Sequence changes in a minibinder against peroxynitrite isomerase

The target is peroxynitrite isomerase from Renibacterium salmoninarum: MPVEIPRDLTPELVPLSWLLGQWEGQGRLGTGEAESEHFFQRVTFSSNGLPYLEYVAESWLTDEEGMKLRPLSVEMGFWALDRKLGEADGGPGLIPADIVPALTTADDVEKLRNDTSGFDITATIVHPGGISELYYGTIKGPQIELSTDAVMRGAGAKDYSAATRIFGLVNGDLFWRWDVAAEGNSLEAHASAILKKTAAPESAEQRPSE

The starting binder is: GFNKEKAREMIEEAAELVKNAKTFDFKILIFTKTHKELYDKVDDEGLSDELWQEIEKMMLERIKDLFWLEN

The two are predicted to dock like this:
Amino acid sequence: MPVEIPRDLTPELVPLSWLLGQWEGQGRLGTGEAESEHFFQRVTFSSNGLPYLEYVAESWLTDEEGMKLRPLSVEMGFWALDRKLGEADGGPGLIPADIVPALTTADDVEKLRNDTSGFDITATIVHPGGISELYYGTIKGPQIELSTDAVMRGAGAKDYSAATRIFGLVNGDLFWRWDVAAEGNSLEAHASAILKKTAAPESAEQRPSE
Amino acid sequence: GFNKEKAREMIEEAAELVKNAKTFDFKILIFTKTHKELYDKVDDEGLSDELWQEIEKMMLERIKDLFWLEN
Repeated sequence: MPVEIPRDLTPELVPLSWLLGQWEGQGRLGTGEAESEHFFQRVTFSSNGLPYLEYVAESWLTDEEGMKLRPLSVEMGFWALDRKLGEADGGPGLIPADIVPALTTADDVEKLRNDTSGFDITATIVHPGGISELYYGTIKGPQIELSTDAVMRGAGAKDYSAATRIFGLVNGDLFWRWDVAAEGNSLEAHASAILKKTAAPESAEQRPSE
Repeated sequence: GFNKEKAREMIEEAAELVKNAKTFDFKILIFTKTHKELYDKVDDEGLSDELWQEIEKMMLERIKDLFWLEN
């Protein structure tokens, strides 16, 4: 069995690869027109070579013209293909993965394709205020759909029981909608945005000017 | 079979719904559902990536400015 030299992106993440990078744009809050707030969002998906994406979404309230007024929130987490983890995989905690990953070729990854021609995925997302979510869903071409399987709330957290998210990659732009069941309400529209892919993330040492 | 003319019809129907939608979140829902339906039709019939790219551009060009209309 040949040993592949790792590439910049592990084969297991290829179905999710279009997410990688930095996205920025504007969105709206609320469940209708009456009190729609505007926000700016920066979303970053990154990889360290392990079979998950790192996800960070930073948001600021803005005026109608997009001027940042103040911070709104940050959420972060990990997205991955949904599969059973085995002996070759890392964890729990800091238990290291094997040198040879569980999936090493495109053919290995293709076996994970589901019966609707996409891939099953998971996302774990943590929020300020003691709320954590486990999502399950699918990616199929340019479309992602996620629904919560579990929501953990700390003792002091506000009511938040379920959520769904849809994402669409449309001609290079990322559209998303987030519905939430919270505060005694059933699932309803919470936030939506349109994000444009910016240049690849860069370190502070590589700023293009000064 | 599915083609650019049928896609244009679906896009025009979606544009009217987006234009008349009261809220940004509903505009996004219409757009993403229409985008998914178009992609599924292209994928189900094994049509080319080039046709898909043309349809996607048609949809974005037709609808992009409707998301930010306030009146």

All structures and shifts in binding described here come from computation, not experiment.

What happens when the binder takes Lys4 to Arg, Lys22 to Asp, Phe31 to Tyr and His35 to Leu?

Result: Predicted affinity is lower than for the starting design, and no reliable bound structure emerges. Neither lysine has a steady target contact to lose. In helix 2, however, Phe31 rests on target Val170 and Phe175, and His35 makes a hydrogen bond to target Gln143 that a leucine side chain cannot, so these positions are likelier causes.

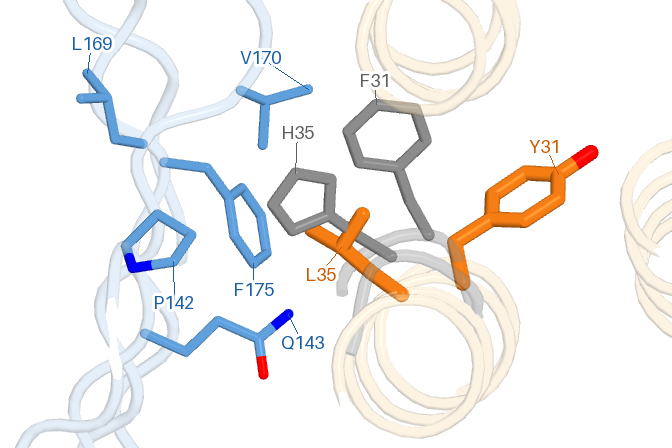
His35 to Leu and Phe31 to Tyr near target Gln143, Val170 and Phe175, with old side chains gray, new ones orange and target residues blue. The close-ups each come from a single predicted structure, whose polar contacts are dashed; only those that persist from model to model count as bonds in the text.

What if Phe31 to Tyr and His35 to Leu come with Thr23 to Ser and Glu56 to Asp?

Result: This variant falls far behind the start in the prediction. Originally, loop residue Thr23 touches target Gly32, and Glu56 in helix 3 meets target Val170 and Asn171. The mutant cannot be placed with confidence, so contacts cannot apportion the loss.

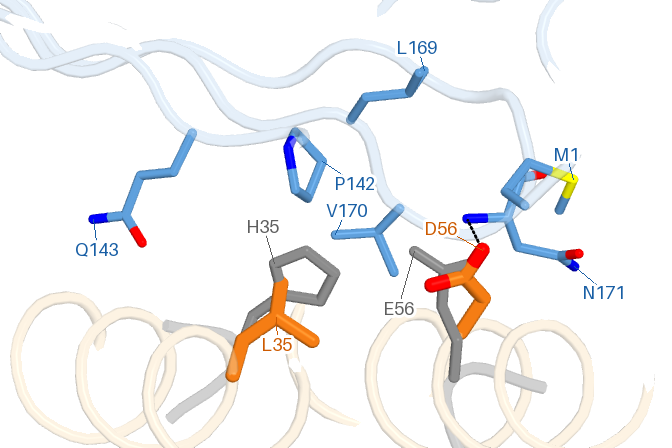
Glu56 to Asp and His35 to Leu near target Gln143, Val170 and Asn171.

How does Thr32 to Leu, in helix 2, fare alone?

Result: Predicted affinity is much higher, making this the current lead. Threonine only grazes the target's strands, whereas leucine settles against target Ile166, Phe175 and Trp176. A longer, nonpolar side chain probably fills this hydrophobic patch better.

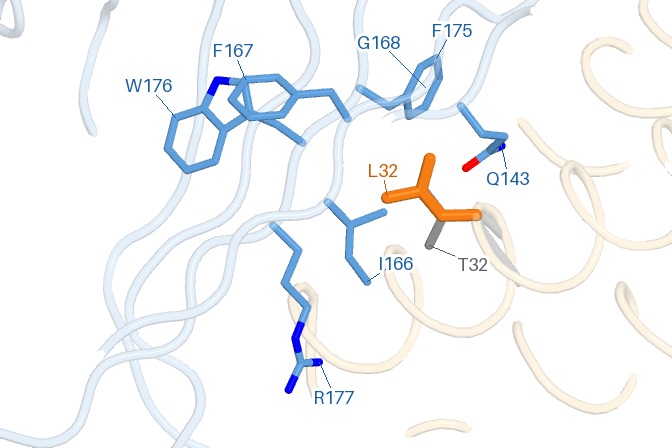
Thr32 to Leu beside target Ile166, Phe175 and Trp176.

What comes of Lys36 to Arg, Asp43 to Tyr, Glu56 to Gln and Leu60 to Pro?

Result: The variant heavily underperforms the current lead in silico. Arg36 gains a salt bridge to target Glu145, but Tyr43 gives up one to target Lys140. Pro60 loses leucine's contact with target Phe175 and may also distort helix 3.

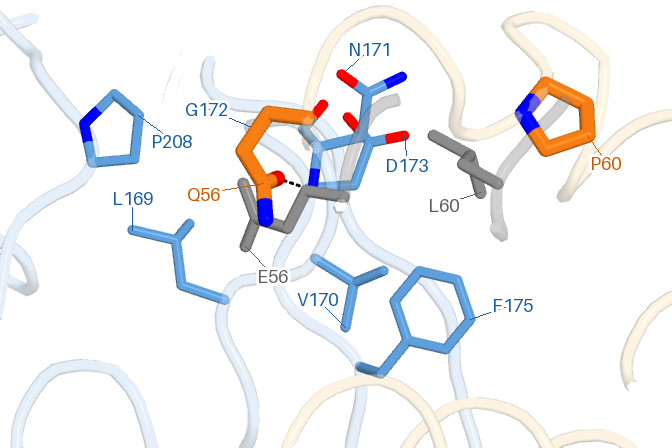
Glu56 to Gln and Leu60 to Pro near target Val170, Asn171 and Phe175.

What does Phe67 to Ile do in helix 3?

Result: Predicted affinity is about the same, and the lead stands. The ring lies against target Phe175 and Ile194, which isoleucine hardly reaches. Binder Trp68 shifts from target Arg28 to Ile194, perhaps compensating.

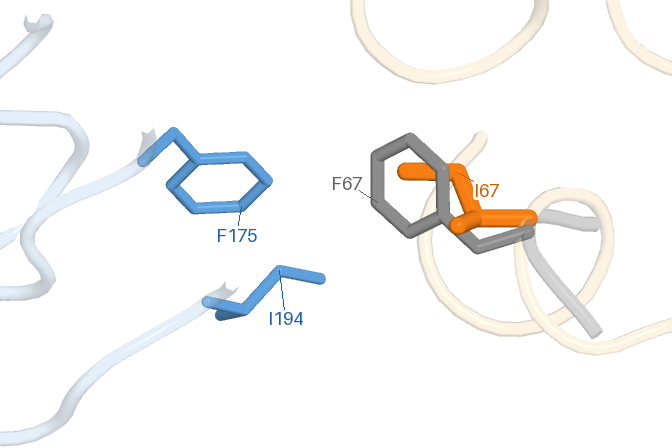
Phe67 to Ile beside target Phe175 and Ile194.

And Leu32 to Phe?

Result: It comes out far behind in the prediction. The ring keeps leucine's partners and adds target Phe167 and Gly168. Elsewhere, binder Asp25 trades its hydrogen bonds to target Ser192 for a salt bridge to target Arg177, and binder Asp43 loses target Lys140. The extra bulk may shift how the helix sits.

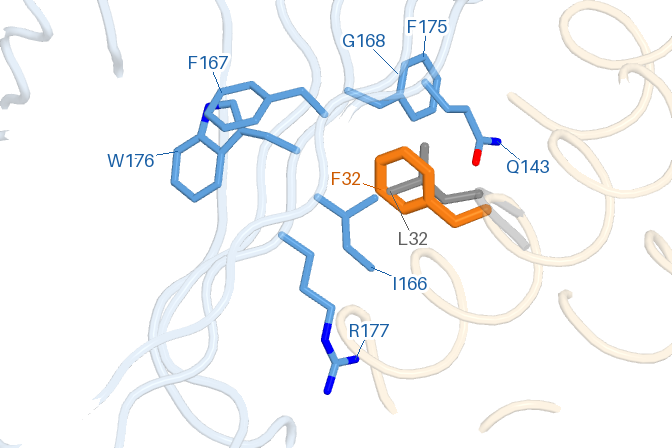
Leu32 to Phe among target Ile166, Phe167, Gly168, Phe175 and Trp176.

How do Leu60 to Phe and Phe67 to Leu fare together?

Result: The pair outperforms the current lead in silico, and both are kept. Phe60 adds target Val170 to its contacts with Asn171 and Phe175, while Leu67 retains target Phe175 and binder Trp68 picks up target Ile194. Broader packing at position 60 is a plausible cause, though neither mutation is tested alone.

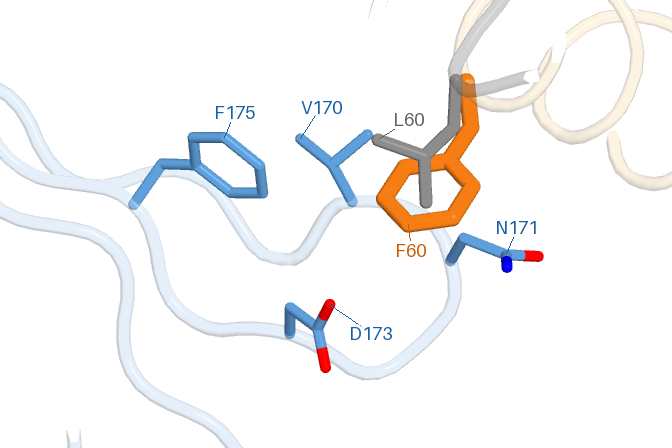
Leu60 to Phe near target Val170, Asn171 and Phe175.

What about Phe26 to Asp, Phe31 to Tyr, Glu56 to Asp and Phe60 to Tyr?

Result: Predicted affinity is higher, and all four carry forward. Asp26 in helix 2 forms a salt bridge with target Arg177, which phenylalanine only brushed. Tyr60 stays on target Phe175 and adds hydrogen bonds to target Asp173 and Lys196. Tyr31 keeps the same partners, and Asp56 still bonds to the backbone of target Asn171. The new polar pairs may explain the gain. Since Tyr31 and Asp56 are tolerated here, suspicion for the first two losses falls on His35 to Leu.

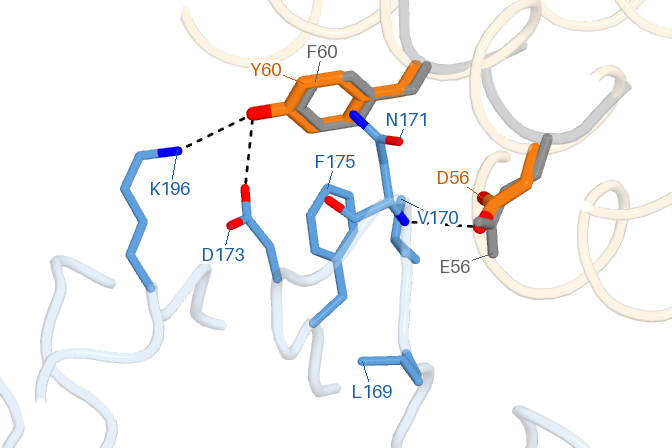
Phe60 to Tyr and Glu56 to Asp near target Asn171, Asp173 and Lys196.

What is the effect of Asp43 to Glu in helix 2?

Result: The prediction is essentially level, so Asp43 stays. Glutamate loses the hydrogen bond to target Ser117 and the salt bridge to target Lys140, suggesting that these links contribute little.

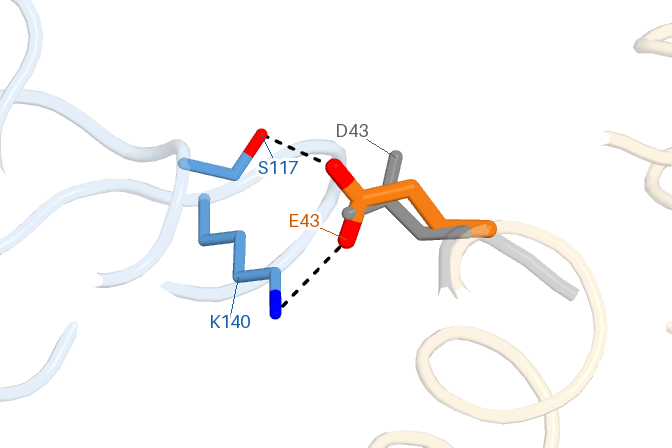
Asp43 to Glu beside target Ser117 and Lys140.

Where do Leu32 to Val, Lys36 to Tyr, Asp56 to Ile and Lys57 to Ser leave the binder?

Result: They put it far behind the current lead in the prediction. The shorter Val32 no longer reaches target Trp176, and Ile56 drops the hydrogen bond to target Asn171. Tyr36 leaves target Glu145 and gains bonds to the target backbone, apparently too little to compensate. Position 57 makes scant contact either way.

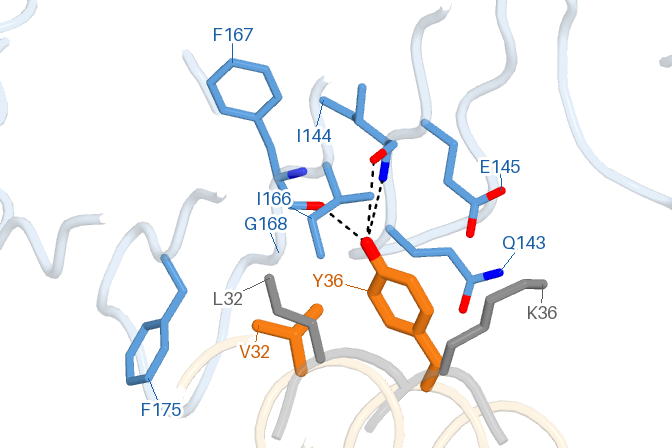
Leu32 to Val and Lys36 to Tyr near target Gln143, Ile166 and Phe175.

What follows from Leu29 to Asn and Tyr31 to Val, both in helix 2?

Result: Predicted affinity hardly moves, and neither is kept. Asn29 touches target Arg177 as leucine did. Val31 holds target Phe175 but loses Val170, which binder Tyr60 now covers, so a ring at position 31 seems dispensable.

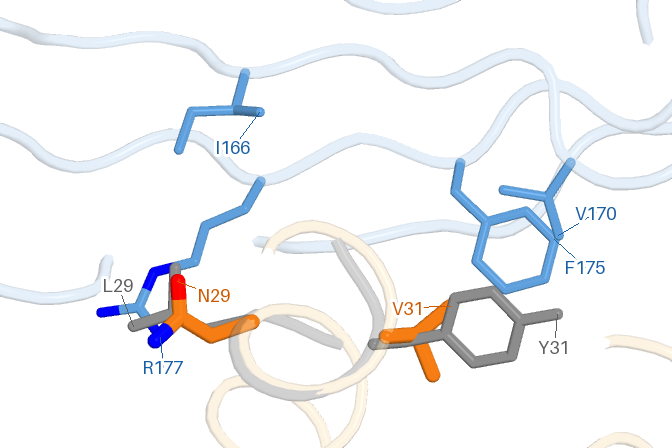
Tyr31 to Val and Leu29 to Asn near target Val170, Phe175 and Arg177.

How does a variant with Phe24 to Leu, Tyr31 to Trp, Lys36 to Thr and Asp43 to Glu compare?

Result: It underperforms the current lead in silico. Early in helix 2, Phe24 spans target Arg28, Ser192 and Ile194, but leucine keeps only Arg28. Trp31 retains its partners yet may crowd binder Ile28 and Tyr60, which both lose target Phe175. Thr36 bonds to target Gln143, and Glu43 makes no lasting contact.

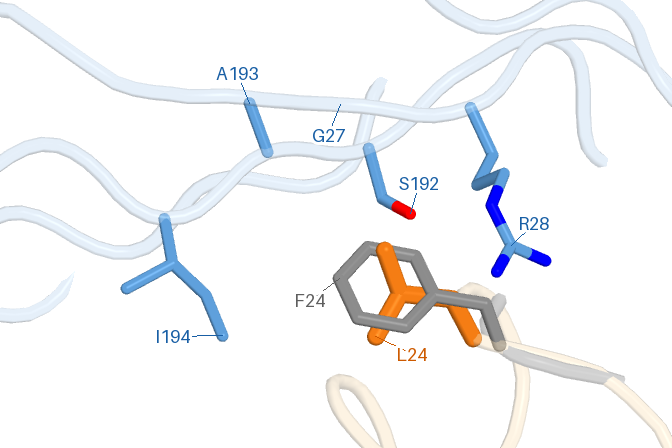
Phe24 to Leu beside target Arg28, Ser192 and Ile194.

What happens with Asp25 to Ala, also in helix 2?

Result: The variant roughly ties in the prediction and is not adopted. The hydrogen bonds to target Ser192 disappear, but the binder backbone still bonds to target Arg177 and adds target Glu35, which may make up the difference.

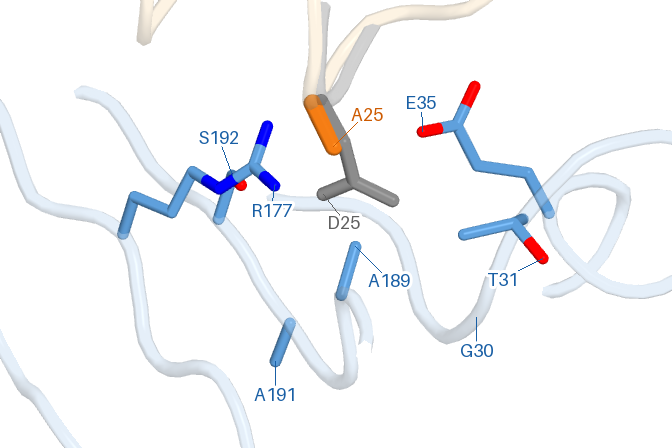
Asp25 to Ala near target Glu35, Arg177 and Ser192.

What of Asp25 to Leu, Ile28 to Tyr, His35 to Met and Trp68 to Gln?

Result: Predicted affinity is far lower, with no dependable complex to inspect. In the current lead, Ile28 in helix 2 sits on target Phe175, Ser192 and Ile194, His35 bonds to target Gln143, and Trp68 in helix 3 covers target Gln26 and Ile194. Several supports may fail at once.

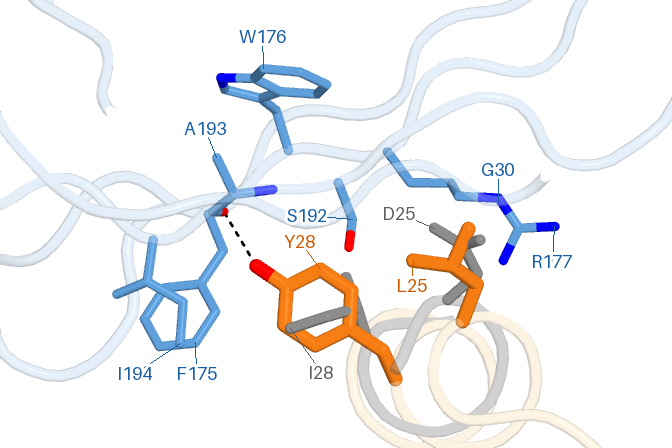
Asp25 to Leu and Ile28 to Tyr near target Phe175, Arg177, Ser192 and Ile194.

How does the binder respond to Phe24 to Gln with Asp56 to Leu?

Result: It underperforms by a wide margin in silico. Gln24 loses target Ser192 and Ile194, while Leu56 touches target Asn171 without the hydrogen bond. Polarity at a packing site and a greasy group at a polar site could both cost.

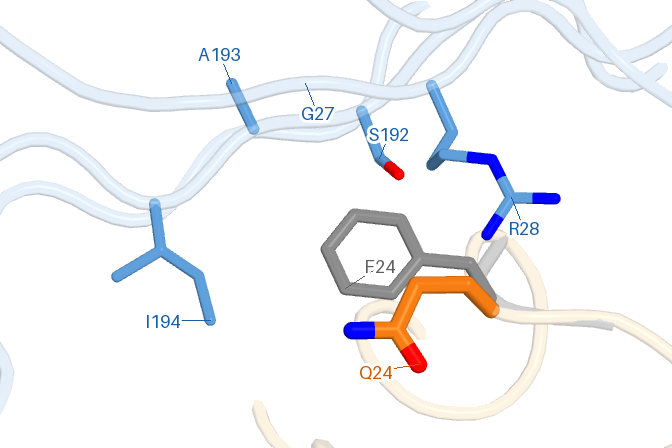
Phe24 to Gln beside target Arg28, Ser192 and Ile194.

And Phe24 to Leu with Ile28 to Tyr?

Result: Predicted affinity is much lower. Leu24 again keeps only target Arg28. Tyr28 trades target Phe175 for Ala193, and binder Leu32 loses target Phe175 and Trp176, as though the larger ring lifts the helix off the patch.

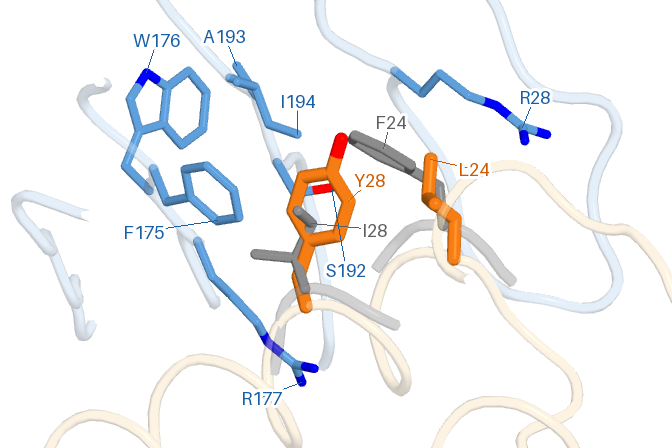
Ile28 to Tyr and Phe24 to Leu near target Arg28, Phe175 and Ile194.

The best design overall, far ahead of the start in the prediction, carries Phe26 to Asp, Phe31 to Tyr, Thr32 to Leu, Glu56 to Asp, Leu60 to Tyr and Phe67 to Leu.

Its sequence is: GFNKEKAREMIEEAAELVKNAKTFDDKILIYLKTHKELYDKVDDEGLSDELWQEIDKMMYERIKDLLWLEN

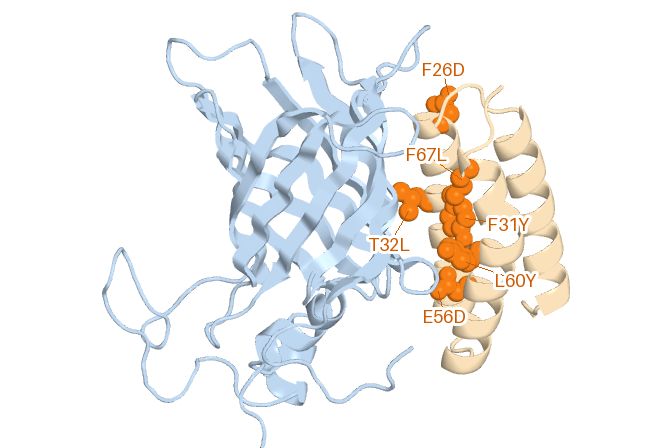
The final complex, with the target pale blue, the binder pale orange and side chains that differ from the start as orange spheres.

What does this target want from a binder?

The predictions favor closely fitted nonpolar side chains over target Ile166, Phe175, Trp176 and Ile194. Leucine at binder position 32 is the clearest case, with threonine apparently too small or polar and phenylalanine too large. Evidence from combined mutations supports keeping binder Phe24, Ile28 and His35.

Around that core, the predictions favor polar partners, again judged in combination: Asp26 facing target Arg177, a hydrogen-bonding residue at 56 facing target Asn171, and Tyr60, which both covers target Phe175 and bonds to target Asp173 and Lys196. Binder positions 25, 29, 31, 43 and 67 tolerate some change. The predictions argue against rings at 28 or 32, removing the ring at 24, nonpolar replacements at 35 or 56, and proline within helix 3.